Target, a CdiI immunity protein domain-containing protein from Streptomyces: MAVPHEDLVQMITDILSPKAAVRDRAADTTTDLTSSYSEEDVRVLVRALAAAAALESNQSALEAQLHAISEIDVTGLAHPDDFYYLRQINRETLPEQLEEYLRDLFEE

Starting antibody Fv, with heavy (HC) and light (LC) chains each numbered sequentially: VH: QVQLVQSGAEVKKPGASVKVSCKASGYTFTSYIMNWVRQAPGQGLEWMGEISPGLGDAYYDEKFQGRVTMTRDTSISTAYMELSRLRSDDTAVYYCARGKKHLWDALLYWGQGTTVTVSS VL: DIQMTQSPSFLSASVGDRVTITCRASQSISNFLAWYQQKPEKAPKRLIYKASSLESGVPSRFSGSGSGTEFTLTISSLQPEDFATYYCQQYYRIPETFGQGTKLEIK

Predicted complex (target, then binder):
Amino acid sequence: MAVPHEDLVQMITDILSPKAAVRDRAADTTTDLTSSYSEEDVRVLVRALAAAAALESNQSALEAQLHAISEIDVTGLAHPDDFYYLRQINRETLPEQLEEYLRDLFEE
Amino acid sequence: QVQLVQSGAEVKKPGASVKVSCKASGYTFTSYIMNWVRQAPGQGLEWMGEISPGLGDAYYDEKFQGRVTMTRDTSISTAYMELSRLRSDDTAVYYCARGKKHLWDALLYWGQGTTVTVSS
Amino acid sequence: DIQMTQSPSFLSASVGDRVTITCRASQSISNFLAWYQQKPEKAPKRLIYKASSLESGVPSRFSGSGSGTEFTLTISSLQPEDFATYYCQQYYRIPETFGQGTKLEIK
């Protein structure tokens, strides 16, 4: 029911890597394990992905991060607070397909 | 249901500080962003900033940067807004408020307001 | 920062009138616009969110429209209890910002 602690720590480390290619791949990798995440795993991963996305300048990595957040959110285990750092993204400057991820996350 | 209950009215002198509390109940406090909004007498609403109670991180409107601190105590489900170096134009009603369920959500639940009067 | 400009600042109307208040954003906010009613000595009450979605329990005489930069609040048949100040708010990005308000007085 939960990802091993050491694997979770490594996933978070890669999500926040100084290298864009690592951040991109790490975001994609998070979607491979969604059936295995506990609530705590989901909350931590969404927080890390949101923080990475808020600071992301590489468009491919940003798309991977937003997609990963959307896929993980399907579990229903994230709390609204976990997305907090997404508020720092300037939505006006996003390509429409990326802005759609944010819109889809926040529709009532 | 969701309730936000704020601390009582305060009278302060210029140069002092005020700390307003907002006790939340009826929901998981660490799951939702808390906002602070103020309103000077006869004036409009002014957004001051927000805090993530789960992360403990806050964002302040630039207008208040350096004078405002937003904090929380998760053990008692209470958010705080502290404004320092008070001036007479800080006289206002201060509200805490929360959206419904999403991060980009208009403010639905409001505290009753705390009147802060700054006078010599 | 996104500036919200409301008009008019004051409005006087009779019971039964159709009333329109406008709100303009300095840049696009999509549909992330809310309308609030505030009565003296009370906290604001959310009437409308997402520009046009009516909050539960709000009378159907209230409606909102618009997207992008221009938004309207309409009261189709003004009632005595609608005496209040009305605010728009963008919540598209931080810092969130309010219009300056429209005080509606009933003749």
């Amino acid at each position: 029911m939960a990802v091993p602690h050491e694997d979770l720590v490594q996933m978070i480390t890669d999500i926040l890597s100084p290298k864009a290619a690592v951040r991109d791949r790490a975001a994609d990798t998070t979607t491979d394990l969604t059936s295995s995440y506990s609530e705590e795993d989901v909350r931590v991963l969404v927080r890390a992905l949101a923080a990475a996305a808020a600071l992301e300048s590489n468009q491919s990595a940003l798309e991977a991060q937003l997609h990963a957040i959307s896929e993980i959110d399907v579990t229903g285990l994230a709390h609204p607070d976990d997305f907090y750092y997404l508020r720092q993204i300037n939505r006006e400057t996003l390509p429409e397909q990326l802005e759609e991820y944010l819109r889809d996350l926040f529709e009532e | 249901q969701v309730q936000l209950v704020q601390s009582g009215a305060e009278v302060k002198k210029p140069g002092a500080s005020v700390k307003v509390s907002c006790k939340a109940s009826g929901y998981t406090f660490t799951s939702y962003i808390m906002n602070w909004v103020r309103q000077a007498p006869g004036q409009g609403l002014e957004w001051m900033g927000e805090i993530s109670p789960g992360l403990g991180d806050a964002y302040y409107d630039e207008k208040f940067q350096g004078r405002v601190t937003m904090t929380r105590d998760t053990s008692i489900s209470t958010a705080y807004m502290e404004l320092s170096r008070l001036r007479s134009d800080d006289t206002a009603v201060y509200y805490c408020a929360r959206g419904k369920k999403h991060l980009w959500d208009a403010l639905l639940y409001w505290g009753q307001g705390t009147t802060v009067t700054v006078s010599s | 920062d996104i500036q919200m400009t409301q008009s008019p600042s004051f409005l006087s109307a009779s019971v039964g009138d159709r009333v329109t208040i406008t709100c303009r954003a300095s840049q696009s906010i999509s549909n992330f616009l809310a309308w609030y009613q505030q009565k003296p000595e009370k906290a604001p009450k959310r009437l409308i969110y997402k520009a046009s979605s009516l909050e539960s329990g709000v009378p159907s005489r209230f409606s909102g429209s618009g997207s992008g930069t221009e938004f309207t609040l309409t009261i189709s048949s003004l009632q005595p209890e609608d005496f209040a100040t009305y605010y728009c708010q963008q919540y598209y990005r931080i810092p969130e910002t309010f219009g300056q308000g429209t005080k509606l007085e009933i003749k």

All structures and binding outcomes here were predicted by computation, and none came from an assay.

## Variant 1: HC D105K

The HC D105K variant showed greatly reduced predicted binding. In CDR-H3, HC Asp105 had sat near the like-charged target Glu108, so lysine might have seemed a better partner. However, the variant could not be placed reliably on the target, leaving no contacts to explain the loss. The starting design remained the baseline.

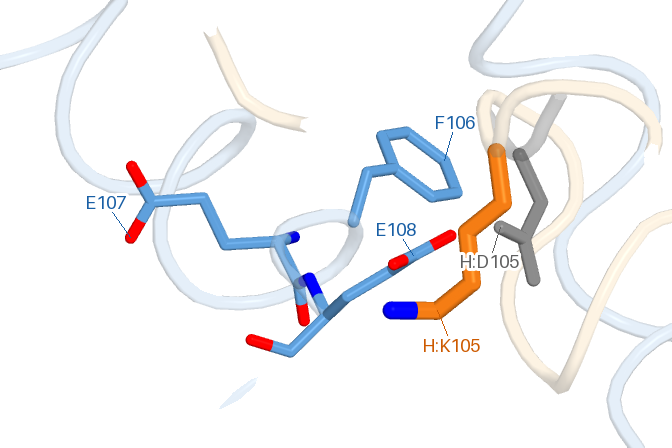
HC D105K, with the old side chain in gray, the new one in orange, and target Phe106, Glu107 and Glu108 in blue. Each close-up shows one of several predicted models, with close polar atoms joined by dashes; the description keeps to bonds found in a majority of the models.

## Variant 2: HC S31D

Introduced into the binder, HC S31D improved the computed affinity. In CDR-H1, serine had hydrogen-bonded to target His79 and, backbone to backbone, to target Asp81. Aspartate instead lay against target Pro80, near the like charge of Asp81. CDR-H2 lost hydrogen bonds to target Asp81, while HC Ile33, HC His102 and LC Ile94 gained packing that may have outweighed these costs. This became the baseline.

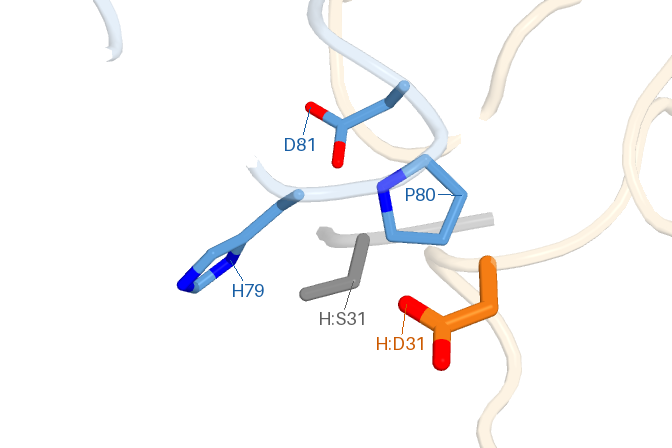
HC S31D with target His79, Pro80 and Asp81.

## Variant 3: HC D31Y/H102T

The HC D31Y/H102T variant was expected to bind more strongly than the baseline. HC Tyr31 rested against both His79 and Pro80 of the target and removed the negative charge beside its Asp81, plausibly a better fit for this patch. In CDR-H3, HC Thr102 kept the histidine's contact with target Pro80. Neither substitution was tested alone, and both were carried forward.

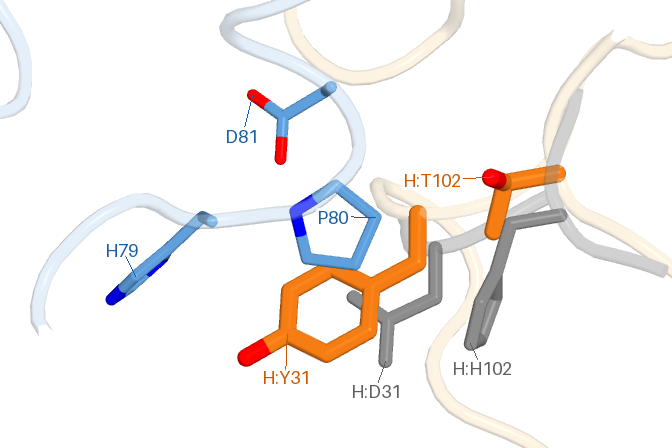
HC D31Y/H102T with target His79, Pro80 and Asp81.

## Variant 4: LC Y92L/I94L

Bearing LC Y92L/I94L in CDR-L3, the binder was predicted to bind more strongly. LC Tyr92 had contacted target Arg91 and Glu92, whereas leucine hydrogen-bonded through its backbone to target Arg87. LC Leu94 kept the isoleucine's contact with target Arg87 but not Gln88. LC Ser28 and LC Phe32 took up target Glu92 and Arg91, respectively, suggesting that the light chain had settled more favorably. The pair joined the baseline.

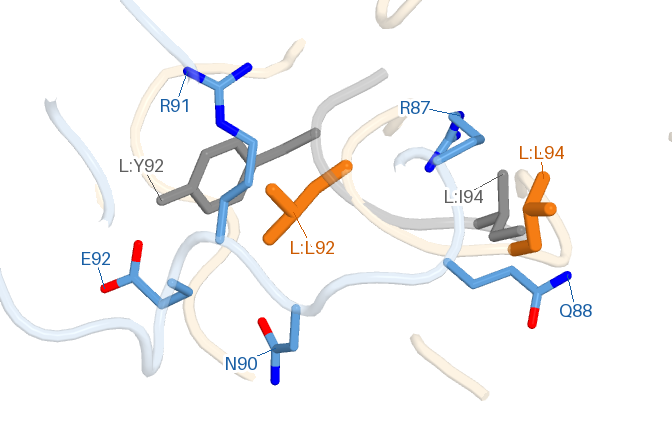
LC Y92L/I94L with target Arg87, Gln88, Arg91 and Glu92.

## Variant 5: HC L55M

Modelled binding after HC L55M remained comparable. In CDR-H2, leucine had nestled against target Arg47, Tyr84 and Tyr85. Methionine, similarly hydrophobic, covered the same patch and also reached target Asp81 without evident benefit. Leucine was retained.

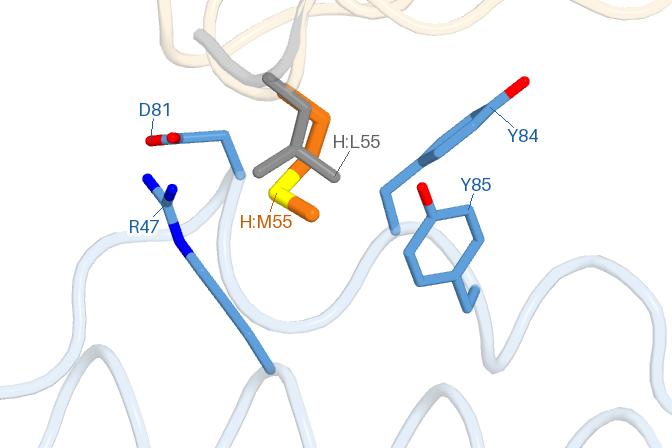
HC L55M with target Arg47, Asp81, Tyr84 and Tyr85.

## Variant 6: LC E96W

The LC E96W variant showed reduced predicted binding. The CDR-L3 glutamate had formed a salt bridge with target Arg87, while tryptophan only packed against it. HC Glu50 picked up a bridge to that arginine, but HC Lys101 and LC Ser28 lost hydrogen bonds to the target. The charge pairing seemed better supplied by LC Glu96, which was kept.

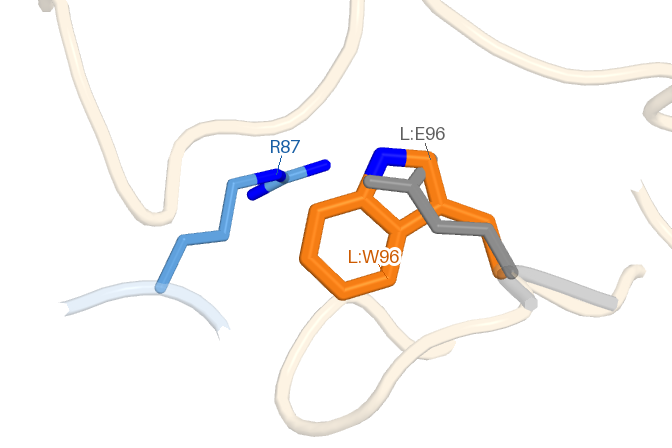
LC E96W with target Arg87.

## Variant 7: HC L55Q/LC R93L

Introduced together, HC L55Q/LC R93L conserved the computed affinity. HC Gln55 stayed against target Arg47 and Tyr84, gave up Tyr85 and hydrogen-bonded to the Asp81 backbone. LC Leu93 touched target Asn90 as arginine had, so that contact apparently needed no charge. Opposing effects could have cancelled, and neither substitution was kept.

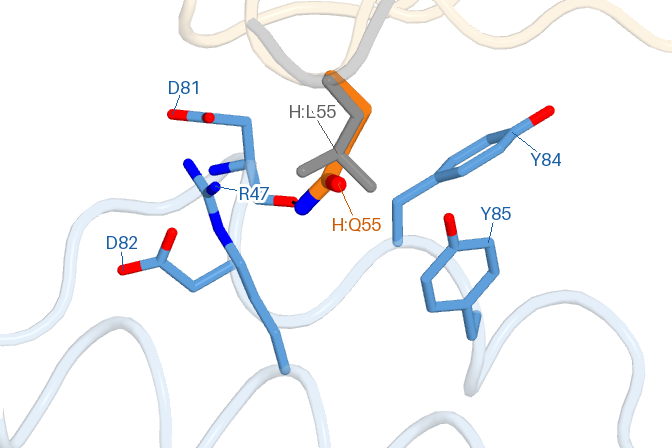
HC L55Q with target Arg47, Asp81, Tyr84 and Tyr85.

## Variant 8: HC I33L/E50W

The HC I33L/E50W variant was expected to bind more weakly than the baseline. HC Leu33 preserved the isoleucine's contact with target Tyr84. In CDR-H2, HC Trp50 hydrogen-bonded to that tyrosine as glutamate had, and added packing against it and target Arg87. HC Lys101 lost its hydrogen bond to the target Phe106 backbone, perhaps because the added bulk shifted the interface. Neither substitution could be blamed alone, and both were dropped.

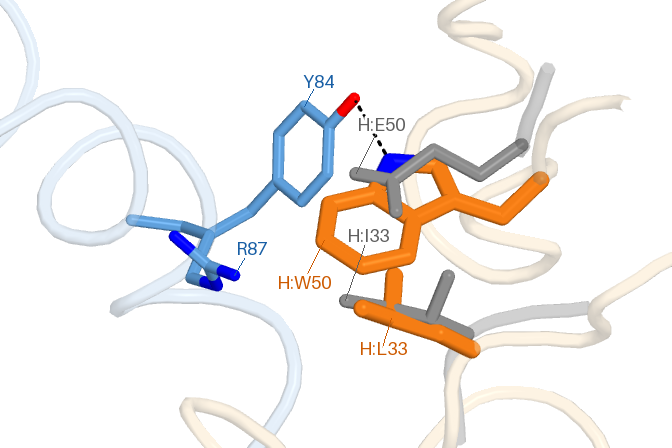
HC I33L/E50W with target Tyr84 and Arg87.

## Variant 9: HC T30N

Bearing HC T30N, the binder was predicted to bind with unchanged strength. Threonine and asparagine both merely grazed target Asp81, consistent with a peripheral CDR-H1 position. HC Leu103 lost contact with target Phe83 at no apparent cost. The baseline stood.

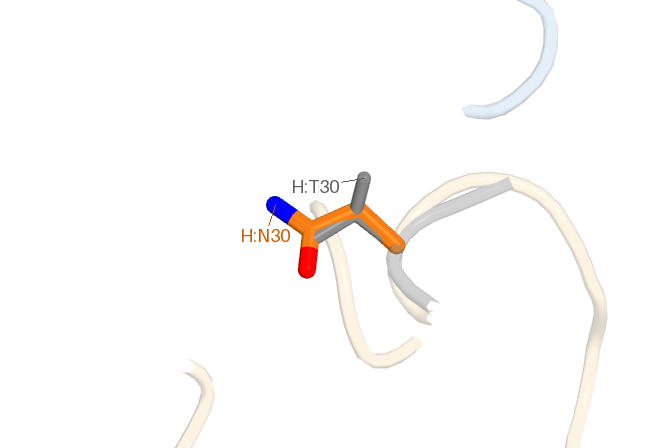
HC T30N, with no target residue near enough to be drawn.

## Variant 10: HC I33F/W104Q

Modelled binding after HC I33F/W104Q deteriorated sharply. HC Ile33 had touched target Tyr84, and HC Trp104 in CDR-H3 had lain among target Leu86, Arg87, Arg91 and Phe106. No dependable bound structure emerged for the variant. Replacing the broad indole with a small polar group was a plausible cause, although phenylalanine might also have crowded the interface. Both were discarded.

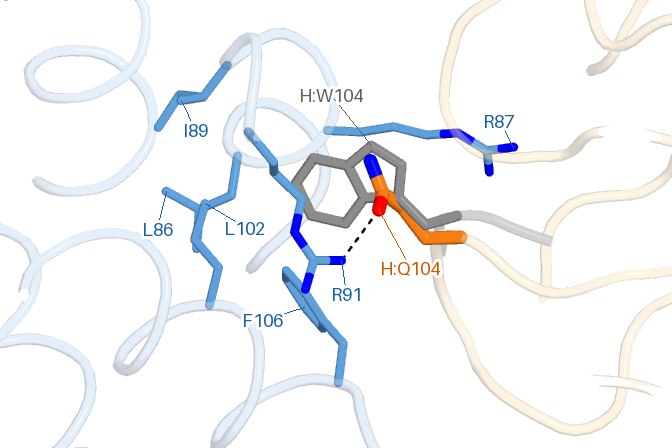
HC W104Q with target Leu86, Arg87, Arg91 and Phe106.

## Variant 11: HC S52G/L55M

The HC S52G/L55M variant showed reduced predicted binding. HC Ser52 in CDR-H2 had packed against target Tyr84, which glycine scarcely reached, while HC Met55 kept the leucine's contacts. Since HC L55M alone had been neutral, glycine was the likelier cause, through lost packing or a looser loop. The baseline was unchanged.

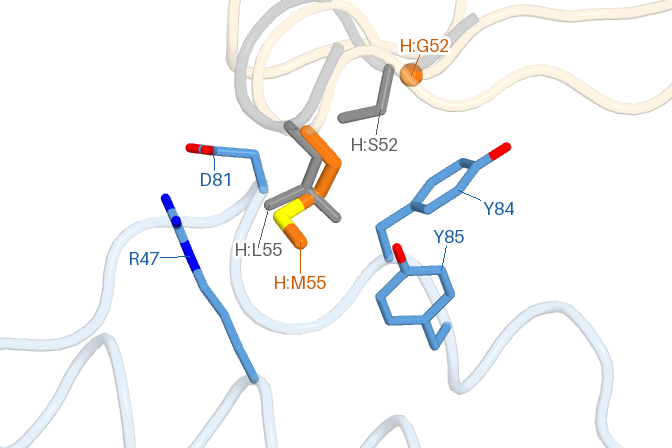
HC S52G/L55M with target Arg47, Asp81, Tyr84 and Tyr85.

## Variant 12: HC D57E

Introduced into CDR-H2, HC D57E left the computed affinity about the same. Both acids packed against target Tyr85 and hydrogen-bonded to it. The longer glutamate also reached target Tyr84, which apparently added little. Aspartate stayed.

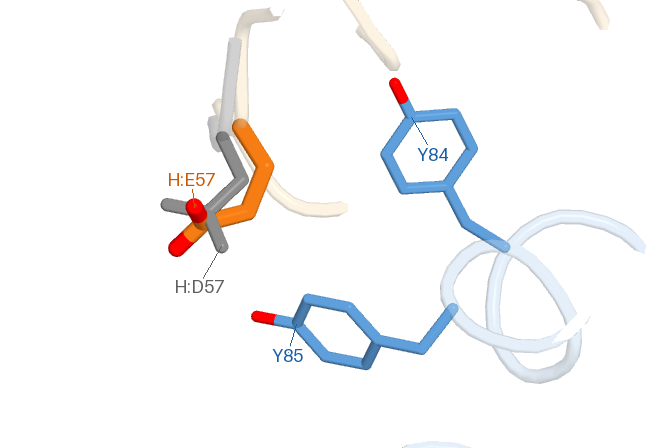
HC D57E with target Tyr84 and Tyr85.

## Variant 13: LC F32Y

The LC F32Y variant was expected to bind on par with the baseline. The CDR-L1 phenylalanine had lain against target Arg91, whereas tyrosine hydrogen-bonded to it. The exchange appeared roughly even, and phenylalanine was retained.

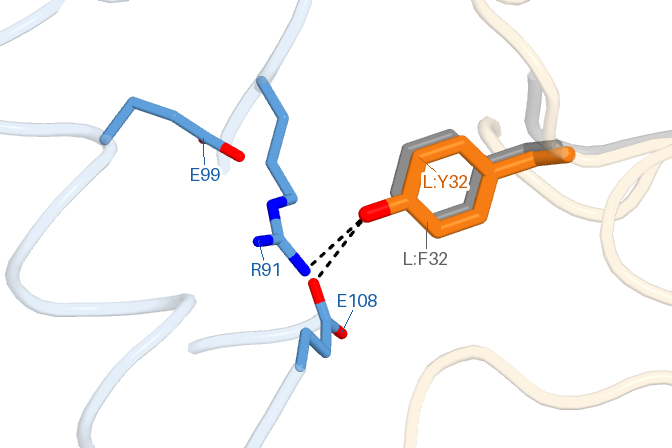
LC F32Y with target Arg91, Glu99 and Glu108.

## Variant 14: HC E50V

Bearing HC E50V, the binder was predicted to bind less strongly. Valine could not replace the glutamate's hydrogen bond to target Tyr84 and hardly met that residue. Farther away, HC Lys101 lost its bond to the target Phe106 backbone, and LC Lys50 its salt bridge with target Glu107. The cost may therefore have been partly indirect. Glutamate was kept.

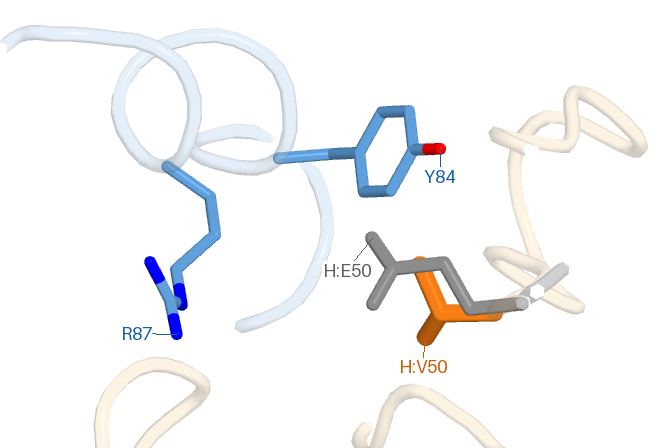
HC E50V with target Tyr84 and Arg87.

## Variant 15: LC S30F/L92Y

Modelled binding after LC S30F/L92Y deteriorated greatly. LC Ser30 had hydrogen-bonded through its backbone to target Glu92, but phenylalanine found no lasting contact. The restored LC Tyr92 engaged target Arg91 and Glu92 instead of Arg87, while LC Ser28 and LC Phe32 lost hold of them. Because earlier baselines had accommodated this tyrosine, disruption of CDR-L1 by LC Phe30 was plausible, though not isolated. Neither substitution was kept.

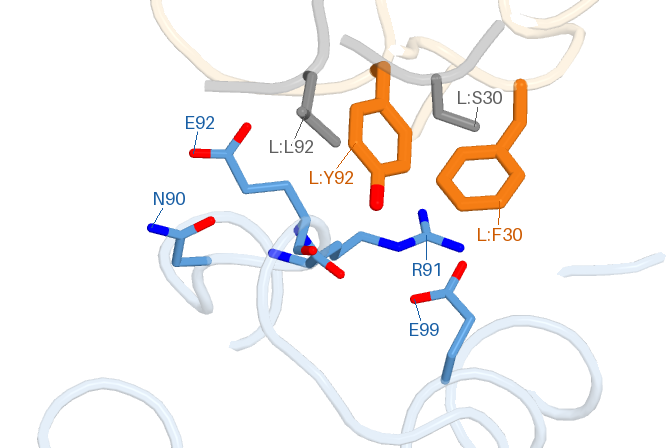
LC S30F/L92Y with target Asn90, Arg91, Glu92 and Glu99.

## Variant 16: HC K101Y/W104D

The HC K101Y/W104D variant showed greatly reduced predicted binding. HC Lys101 had bonded to the target's Phe106 backbone, paired with its Glu107 and touched its Glu108. Tyrosine moved to target Pro80, Asp81, Tyr84 and Arg87. HC Asp104 gave up the tryptophan's packing and only brushed target Phe106, and HC Leu103 left target Phe83 and Tyr84. Losing both a charge pair and an aromatic anchor probably unseated CDR-H3. The baseline stood.

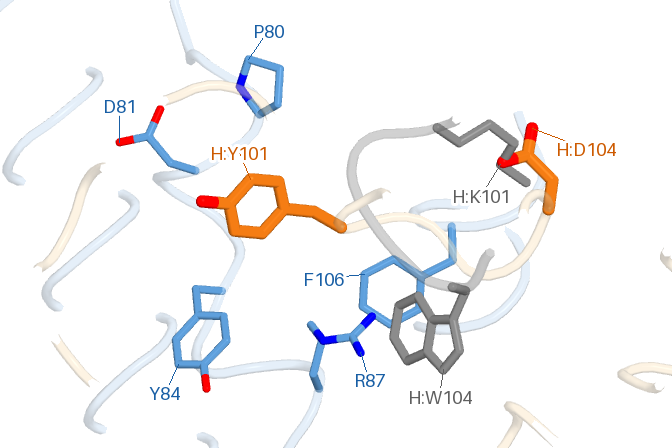
HC K101Y/W104D, with the old binder overlaid on the new pose, and target Pro80, Asp81, Tyr84, Arg87 and Phe106.

## Overall best design

Variant 4 ranked highest, with far stronger predicted binding than the start. It carried HC S31Y/H102T and LC Y92L/I94L.

Its sequence: VH: QVQLVQSGAEVKKPGASVKVSCKASGYTFTYYIMNWVRQAPGQGLEWMGEISPGLGDAYYDEKFQGRVTMTRDTSISTAYMELSRLRSDDTAVYYCARGKKTLWDALLYWGQGTTVTVSS VL: DIQMTQSPSFLSASVGDRVTITCRASQSISNFLAWYQQKPEKAPKRLIYKASSLESGVPSRFSGSGSGTEFTLTISSLQPEDFATYYCQQYLRLPETFGQGTKLEIK

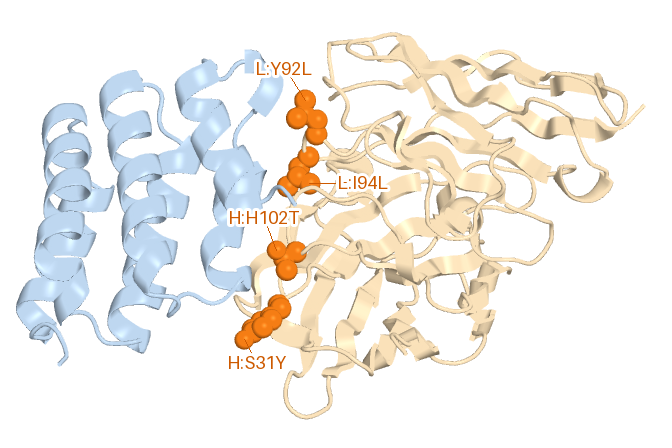
The whole final complex, with the target in pale blue, the binder in pale orange and side chains that differ from the start as orange spheres.

## What the predictions favored

The favored interface centered on target Tyr84 and Arg87. HC Ile33, Glu50, Ser52 and Leu55 surrounded the tyrosine, while LC Glu96 supplied a negative charge to the arginine, alongside leucines at LC 92 and 94. In CDR-H3, hydrophobic HC Leu103 and Trp104 spanned the surface from target Arg87 to Phe106, next to a compact HC Thr102. At the edges, the predictions favored an uncharged aromatic at HC 31 against target His79 and Pro80, lysines at HC 101 and LC 50 facing target Glu107, and small polar CDR-L1 residues beside target Glu92.

Conservative substitutions at HC 30, 55 and 57 and LC 32 were tolerated without predicted gain. The predictions argued against lysine at HC 105, valine at HC 50, tryptophan at LC 96 and probably glycine at HC 52. On the evidence of paired substitutions only, they also disfavored replacing HC Trp104 with a polar residue or putting a bulky aromatic at HC 50 or LC 30.